The target was a helix-turn-helix domain from Sphingobacterium.

Target sequence: MENNLDLQNKQNDYLSPDIENRILELLKDWEQTNGFIQRDIKLAHLAKALGFNRKYISYVINKNLNKSFPNYINDLRLSFIENMIGEFEPNSKLNLTSLAKLAGFSSYFKFAHYIKKTYDMNPTYYFRRKR

Its site combined the hydrophobic side chains of Ile37, Phe80, Met84, Phe88, Leu99 and Leu102 with polar and charged ones, including Arg39, Glu87, Asn95 and Lys101. The binder was a 69-residue minibinder that met this surface with its second, third and fourth helices.

Starting binder sequence: MSKKEKFIKKLKKVLKKYKVKNIFELARKLAKGELTEDEKKEVIKIIQDYQDLSAQGVDLEEVEKEAQQ

Modelled complex:
């Protein structure tokens, strides 16, 4: 048990379907607040926001969304960047360093690492294909 | 006045107008489609100017910090 909870880890670590579904609903609501753009967001911050312990949140993200917490956050940040760029004129210049920072990435390097790991591309090429 | 100083002054005015505390919240409003067409033009211009400062090597963390003063 990552989170010091629970006395009855003799059984599996399943959450009841009702609790899983509640957490999924809360995650969807939280995504709408764009809380993921906070640069130093940690699993503990999300857990506090949803009112569940970190183990439950991590479990639902891993099992139901098939993502690690960092990848869950970074996927949301990428979508945020895409939404911003969608509002720009098609020919406008993009500065991906600043746009990544606006979405909560701590540096262009971390943003580029995420894109390379996820899509096997550099960010410039990735966004060229999207415009 | 420098480009950086001009931008900070303009950013402070826009932050007050939209009742948000920083440029990240402006970006949030744009990304969520919470702006009228005229408001979008203003916010896009701010974000483009922010991008231009970054491209010129201006330290964006200093810009963000000074805009909160």
């Amino acid at each position: 048990m990552e989170n010091n909870l629970d006395l009855q880890n003799k059984q599996n670590d399943y959450l009841s379907p009702d609790i899983e579904n509640r957490i999924l609903e809360l995650l969807k609501d939280w995504e709408q607040t764009n809380g993921f753009i906070q640069r130093d967001i940690k699993l503990a911050h999300l857990a506090k926001a949803l009112g569940f312990n970190r183990k439950y949140i991590s479990y639902v993200i891993n099992k139901n969304l098939n993502k690690s917490f960092p990848n869950y956050i970074n996927d949301l940040r990428l979508s945020f960047i895409e939404n911003m760029i969608g509002e720009f004129e098609p020919n406008s210049k993009l500065n991906l360093t600043s746009l990544a920072k606006l979405a909560g990435f701590s540096s262009y390097f971390k943003f580029a690492h995420y894109i390379k790991k996820t899509y096997d591309m550099n960010p410039t090429y990735y966004f060229r294909r999207k415009r | 006045m420098s480009k950086k100083e001009k931008f900070i002054k303009k950013l402070k005015k826009v932050l007050k107008k939209y009742k948000v505390k920083n440029i990240f919240e402006l970006a949030r409003k744009l990304a969520k489609g919470e702006l009228t067409e005229d408001e979008k033009k203003e916010v896009i211009k701010i974000i483009q100017d922010y991008q231009d400062l970054s491209a010129q090597g201006v330290d964006l963390e200093e810009v963000e910090k000074e805009a909160q003063q």

All structures and binding effects described here were inferred by computation, not observed. Each mutant of the binder was compared with the reference, the best design up to that point.

The first mutant changed alanine 55 to valine and glutamate 61 to glutamine, and ranked far worse. No reliable binding mode emerged. Ala55 had only grazed the target's Asn95, whereas Glu61 had formed salt bridges with its Arg39 and Lys101. Removing that charge was a plausible cause, but the two changes were not separated.

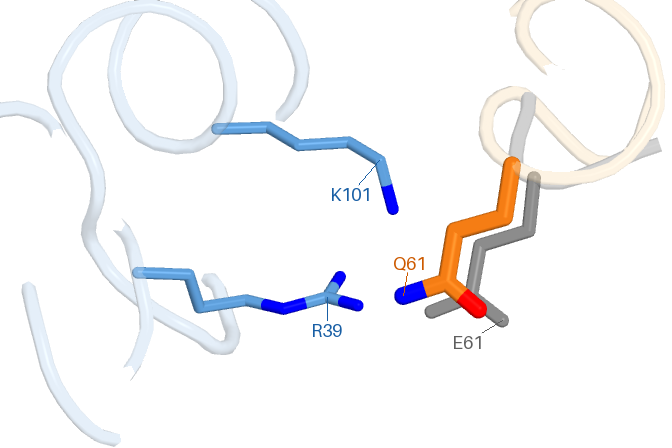
Glutamate 61 to glutamine, overlaid on the reference pose near Arg39 and Lys101, with the old side chain gray, the new one orange and target residues blue. Here and below, any dashes link polar atoms that lie close in one sampled model; the description keeps to bonds found in a majority of the models.

Changing isoleucine 44 to phenylalanine was predicted to be very harmful. Ile44, in helix 3, had rested against the target's Glu87 and Phe88, and the mutant could not be placed with confidence. The larger, rigid ring probably did not fit that space.

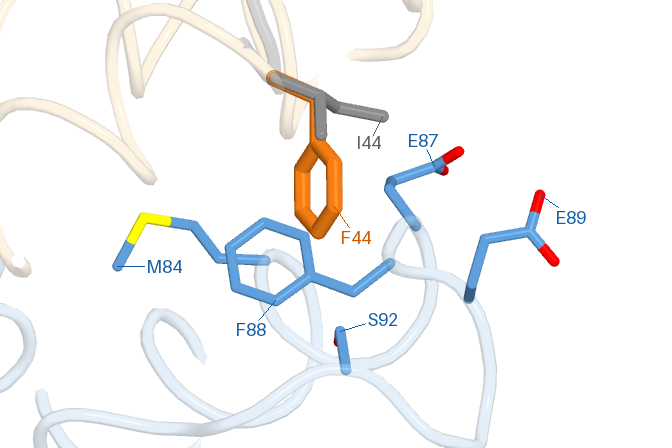
Isoleucine 44 to phenylalanine, overlaid on the reference pose near Met84, Glu87 and Phe88.

With alanine 27 to tyrosine and glutamine 51 to valine, the modelled interface deteriorated. Tyr27 added the target's Ile37 and Met84 to the alanine's partners, Phe80 and Leu102. Val51 still touched the target's Leu99 but lost the glutamine's hydrogen bond to the Asn95 backbone, and packing on Ser98 and Leu102 thinned elsewhere. Either change could have been responsible.

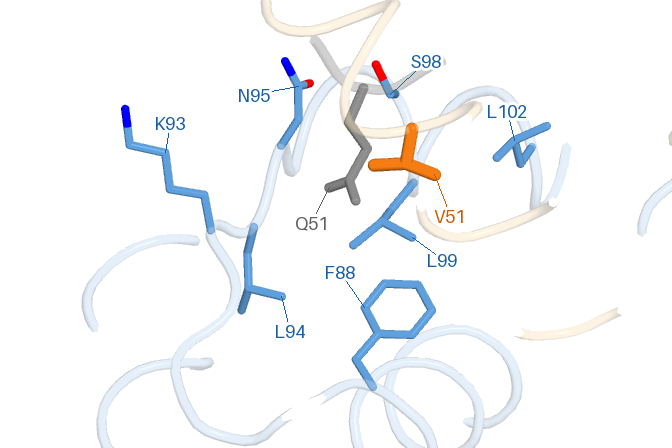
Glutamine 51 to valine, with the target's Phe88, Asn95 and Leu99.

Phenylalanine 24 to arginine, in helix 2, gave a predicted gain and became the reference. The ring had lain against the target's Leu102; the arginine lay against Ile37 instead. Binder Gln51 gained a backbone hydrogen bond to Asn95 and Leu60 moved from Ser98 to Leu102, while the Ser54 bond to Asn95 and the Glu61 bridge to Lys101 disappeared. These mixed exchanges did not clearly explain the gain.

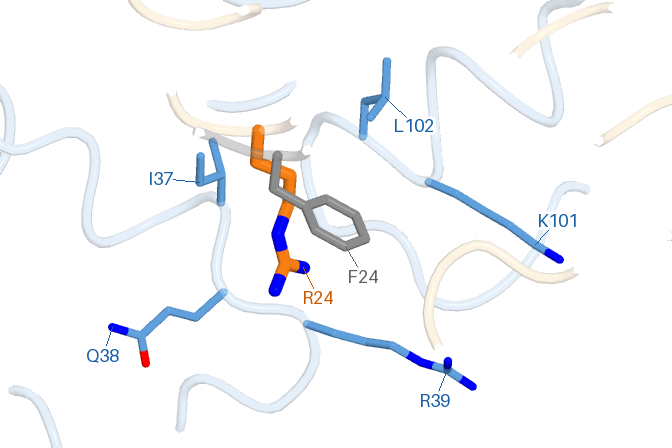
Phenylalanine 24 to arginine, with the target's Ile37, Arg39 and Leu102.

Taking the new arginine 24 to valine produced a large predicted loss. Valine still touched the target's Ile37, and binder Ile47 gained contact with Phe88, but Leu60 left Leu102. Touching Ile37 was evidently not enough, and a short, branched residue may have covered too little surface or suited the helix poorly.

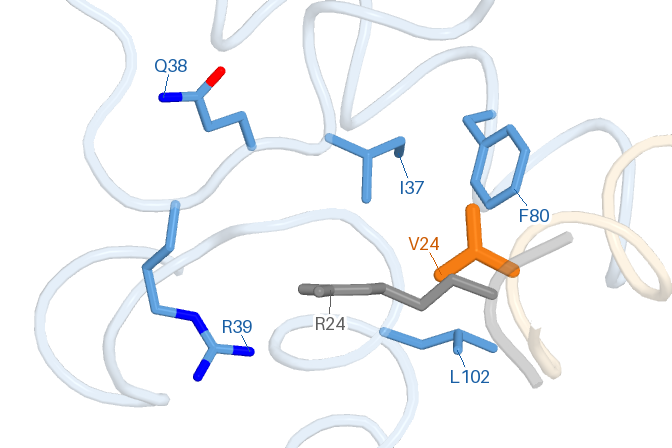
Arginine 24 to valine, with the target's Ile37, Phe80 and Leu102.

Arginine 24 to tyrosine, together with glutamate 61 to aspartate, was predicted to stabilize the complex, and both changes were carried forward. Tyr24 traded the target's Ile37 for Leu102 and hydrogen-bonded to Lys101, as suits a ring with a polar tip. Asp61 bridged both Arg39 and Lys101, where the glutamate had retained only Arg39. Binder Ser54 and Leu60 also recovered their original partners. The credit could not be divided between the changes.

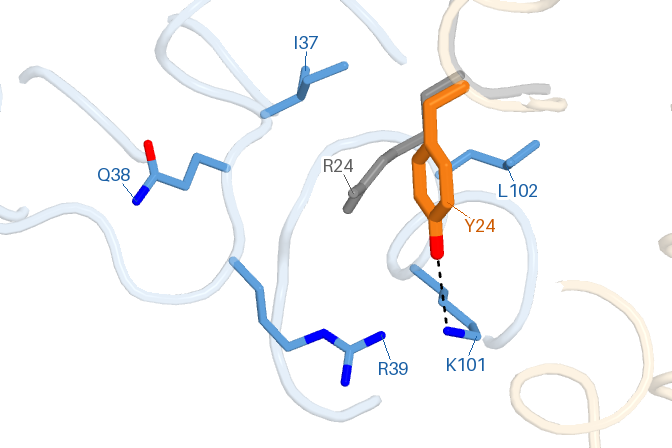
Arginine 24 to tyrosine, with the target's Ile37, Lys101 and Leu102.

The mutant with arginine 28 changed to glutamate ranked worse. Arg28 had leaned on the target's Asn34; the glutamate added a hydrogen bond to it and reached Ile37 and Phe80, but binder Lys32 lost its bond to the target's Gln32. Bringing a carboxylate against hydrophobic side chains may have cost more than the new bond returned.

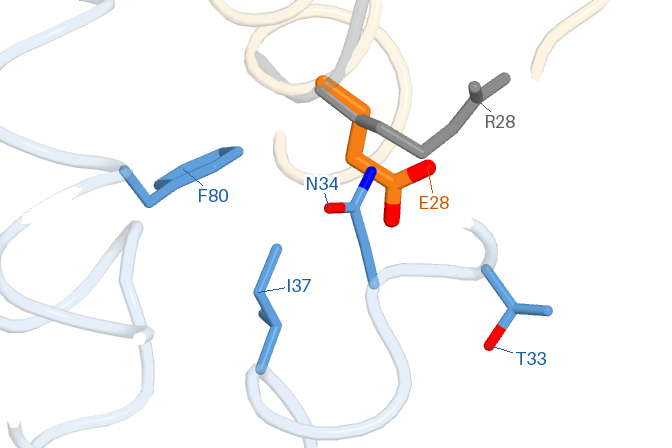
Arginine 28 to glutamate, with the target's Asn34, Ile37 and Phe80.

Shortening glutamate 64 to aspartate, in helix 4, was predicted to be harmless but no improvement, so the reference stood. Either acid formed a salt bridge with the target's Lys101, suggesting that charge mattered more than length. Binder Lys32 again lost its bond to Gln32, here without evident cost.

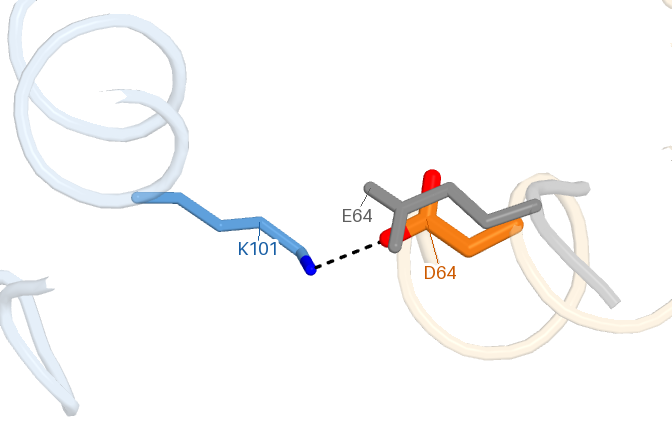
Glutamate 64 to aspartate, with the target's Lys101.

Leucine 60 to asparagine was predicted to destabilize the complex severely. The leucine had packed against the target's Ser98 and Lys101, and without it no dependable arrangement was found. A small polar amide was probably a poor cover for the hydrocarbon stem of the lysine.

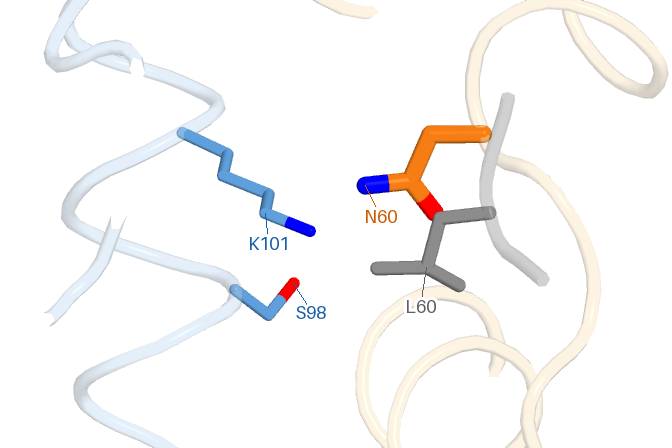
Leucine 60 to asparagine, with the target's Ser98 and Lys101.

Combining alanine 31 to valine with glutamine 51 to arginine made the modelled interface deteriorate sharply. Val31 added the target's Met84 to Phe80, but Arg51 held no stable contact where the glutamine had engaged Asn95 and Leu99. The binder shifted, breaking the Tyr24 bond to Lys101 and the packing of Ala27 and Leu30. The arginine looked the likelier cause, though this pair could not establish that.

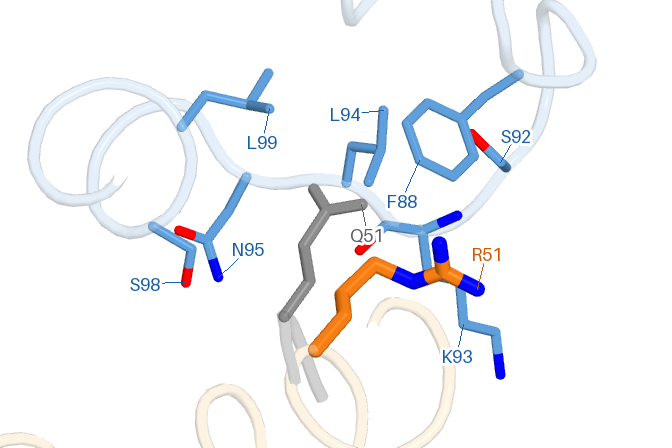
Glutamine 51 to arginine in the double mutant, with the target's Phe88, Asn95 and Leu99.

Glutamate 64 to tyrosine ranked far worse. The salt bridge to the target's Lys101 vanished and the ring found no lasting partner. Binder Tyr24 also lost its bond to that lysine, although it picked up Ile37. Since aspartate had been tolerated, the position appeared to need an acid.

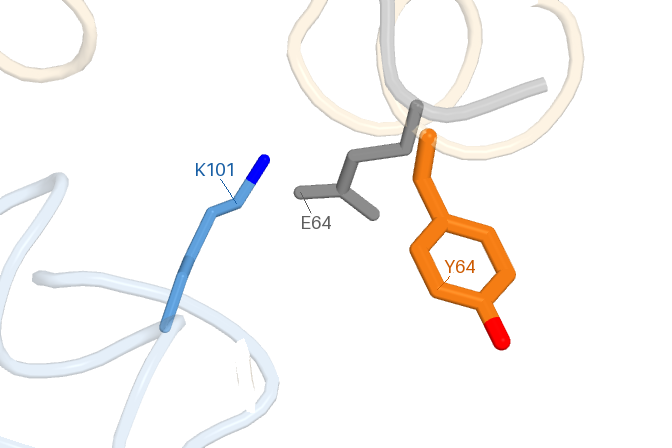
Glutamate 64 to tyrosine, with the target's Lys101.

On its own, glutamine 51 to arginine was predicted to be very harmful. The glutamine had bonded to the target's Asn95 backbone and packed on Leu99, whereas this mutant yielded no credible complex. A long, charged side chain probably could not be accommodated there. This change was enough to account for the earlier double mutant's loss, leaving the effect of Val31 unknown.

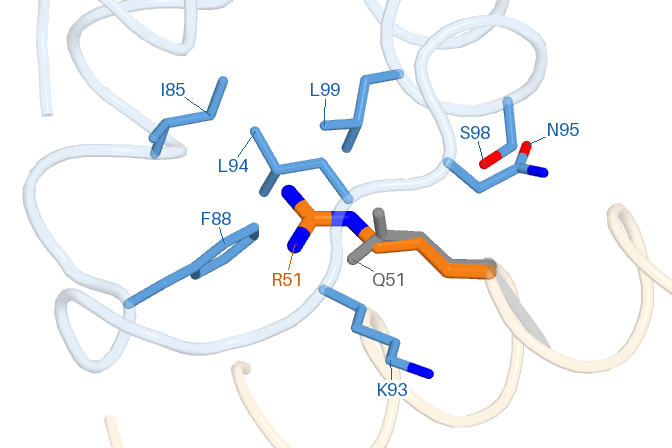
Glutamine 51 to arginine alone, overlaid on the reference pose near Phe88, Asn95 and Leu99.

Glutamine 48 to arginine, paired with aspartate 61 to tyrosine, brought a large predicted loss. The binder's placement became uncertain. Gln48 had merely brushed the target's Ser92, while Asp61 had bridged Arg39 and Lys101. As in the first mutant, losing the acid at 61 was suspect, but the accompanying change prevented a firm conclusion.

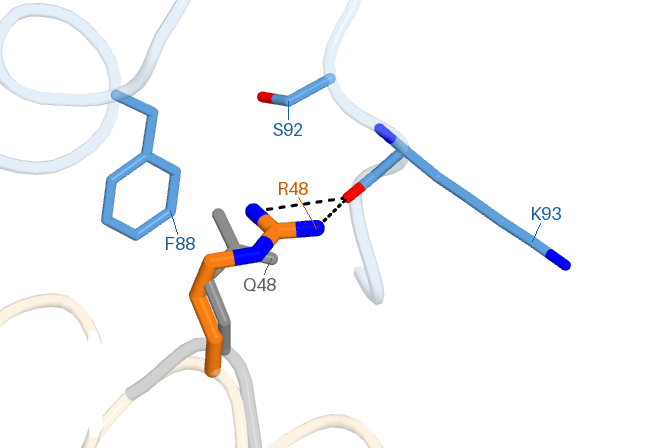
Glutamine 48 to arginine, with the target's Phe88, Ser92 and Lys93.

When leucine 30 was changed to phenylalanine, the modelled interface deteriorated badly. The ring kept the leucine's contact with the target's Glu87 and added Met84. However, binder Tyr24 and Lys32 lost their hydrogen bonds to Lys101 and Gln32, and Lys40 stopped packing on Glu87. The extra bulk may have disturbed the seating of helix 2.

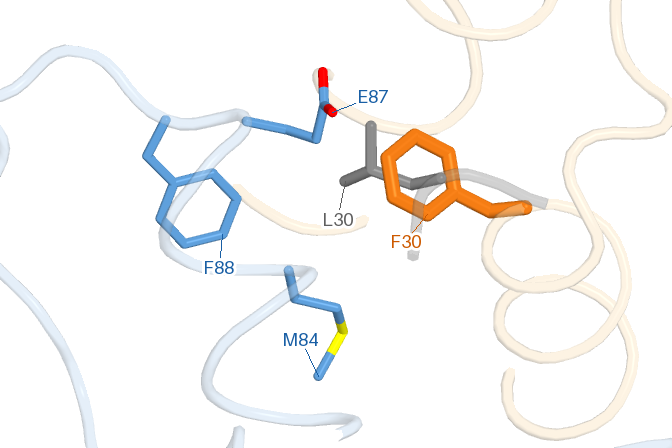
Leucine 30 to phenylalanine, with the target's Met84, Glu87 and Phe88.

Glutamine 51 to phenylalanine was predicted to destabilize the complex greatly. The ring added the target's Phe88 and Ser98 to Asn95 and Leu99, but could not replace the side-chain hydrogen bond, leaving a link to Asn95 through the binder's backbone. Binder Tyr24 and Glu64 both lost their polar contacts with Lys101. Better local packing apparently came at the expense of the wider fit.

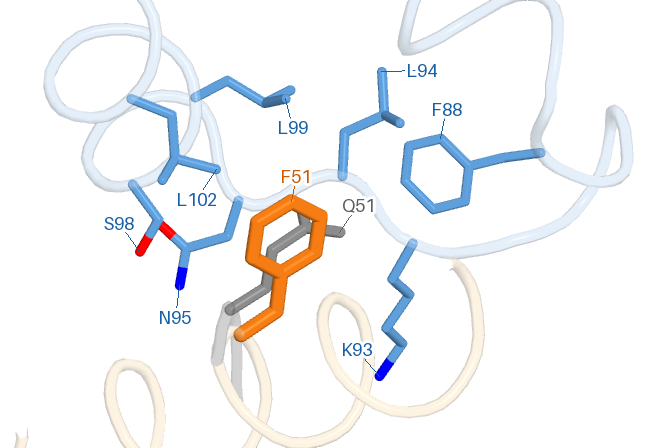
Glutamine 51 to phenylalanine, with the target's Phe88, Asn95, Ser98 and Leu99.

Isoleucine 23 to glutamine ranked far worse. The isoleucine had packed against the target's Leu102, which the glutamine hardly reached, and binder Tyr24 and Glu64 switched from Lys101 to Arg39. The hydrophobic contact had probably helped hold this end of helix 2 in position.

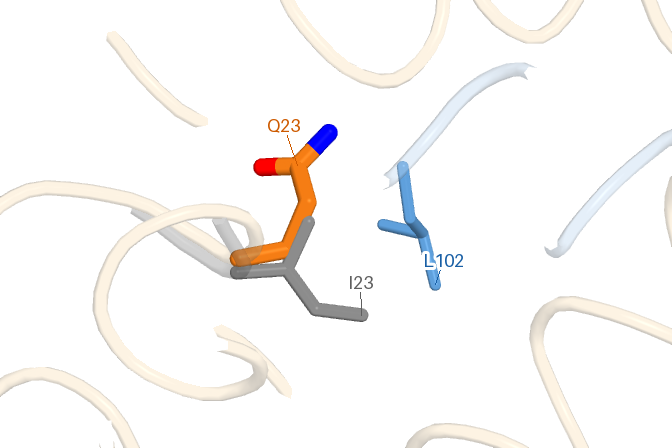
Isoleucine 23 to glutamine, with the target's Leu102.

Alanine 31 to threonine was predicted to be helpful, and this mutant became the reference. Alanine had touched only the target's Phe80; threonine also reached Asn83 and Met84. Binder Tyr24 added Ile37, and Arg28 gained Thr33 and a hydrogen bond to the Gln32 backbone, though Lys40 lost packing on Glu87. A modestly larger, partly polar residue seemed to suit this mixed patch.

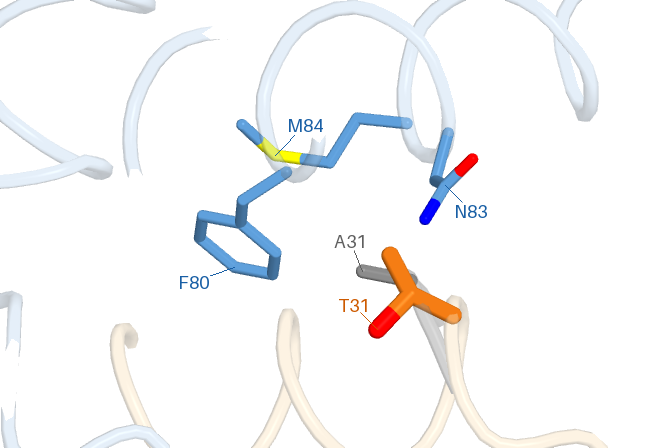
Alanine 31 to threonine, with the target's Phe80, Asn83 and Met84.

Lysine 40 to glutamate, in helix 3, gave a large predicted loss. The lysine had still formed a salt bridge with the target's Glu87, and the mutant had no well-defined position on the target. Reversing the charge presumably turned attraction into repulsion.

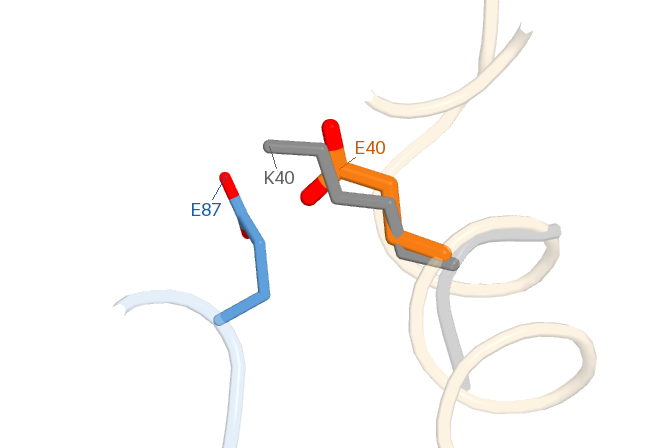
Lysine 40 to glutamate, overlaid on the reference pose near Glu87.

The best design overall carried phenylalanine 24 to tyrosine (by way of arginine), alanine 31 to threonine and glutamate 61 to aspartate. It ranked far better than the start, and its interface was predicted with confidence.

Final binder sequence: MSKKEKFIKKLKKVLKKYKVKNIYELARKLTKGELTEDEKKEVIKIIQDYQDLSAQGVDLDEVEKEAQQ

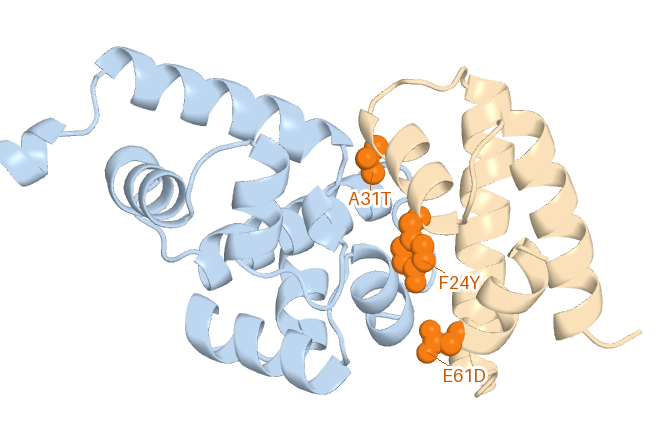
The final complex, with the target pale blue, the binder pale orange and side chains differing from the start as orange spheres.

The predictions favored a binder with closely fitted hydrophobic residues: Ile23 against the target's Leu102, Leu30 against Glu87, Ile44 against Glu87 and Phe88, and Leu60 against Ser98 and Lys101. In the best design, helix 2 also offered a polar-tipped ring at 24, spanning the target's Ile37, Leu102 and Lys101, an arginine at 28 near Gln32 and Asn34, and a small threonine at 31 against Phe80. Glutamine at 51, bonded to the target's Asn95 backbone, outranked every replacement tried.

They also favored complementary charges: a lysine at 40 facing the target's Glu87, either acid at 64 facing Lys101, and probably an acid at 61 between Arg39 and Lys101. The changes to avoid were phenylalanine at 30, 44 or 51, arginine at 51, polar amides at 23 or 60, valine at 24, glutamate at 28, and loss or reversal of those complementary charges. Added local contacts were no guarantee of a predicted gain, particularly when the bonds to the target's Lys101 gave way.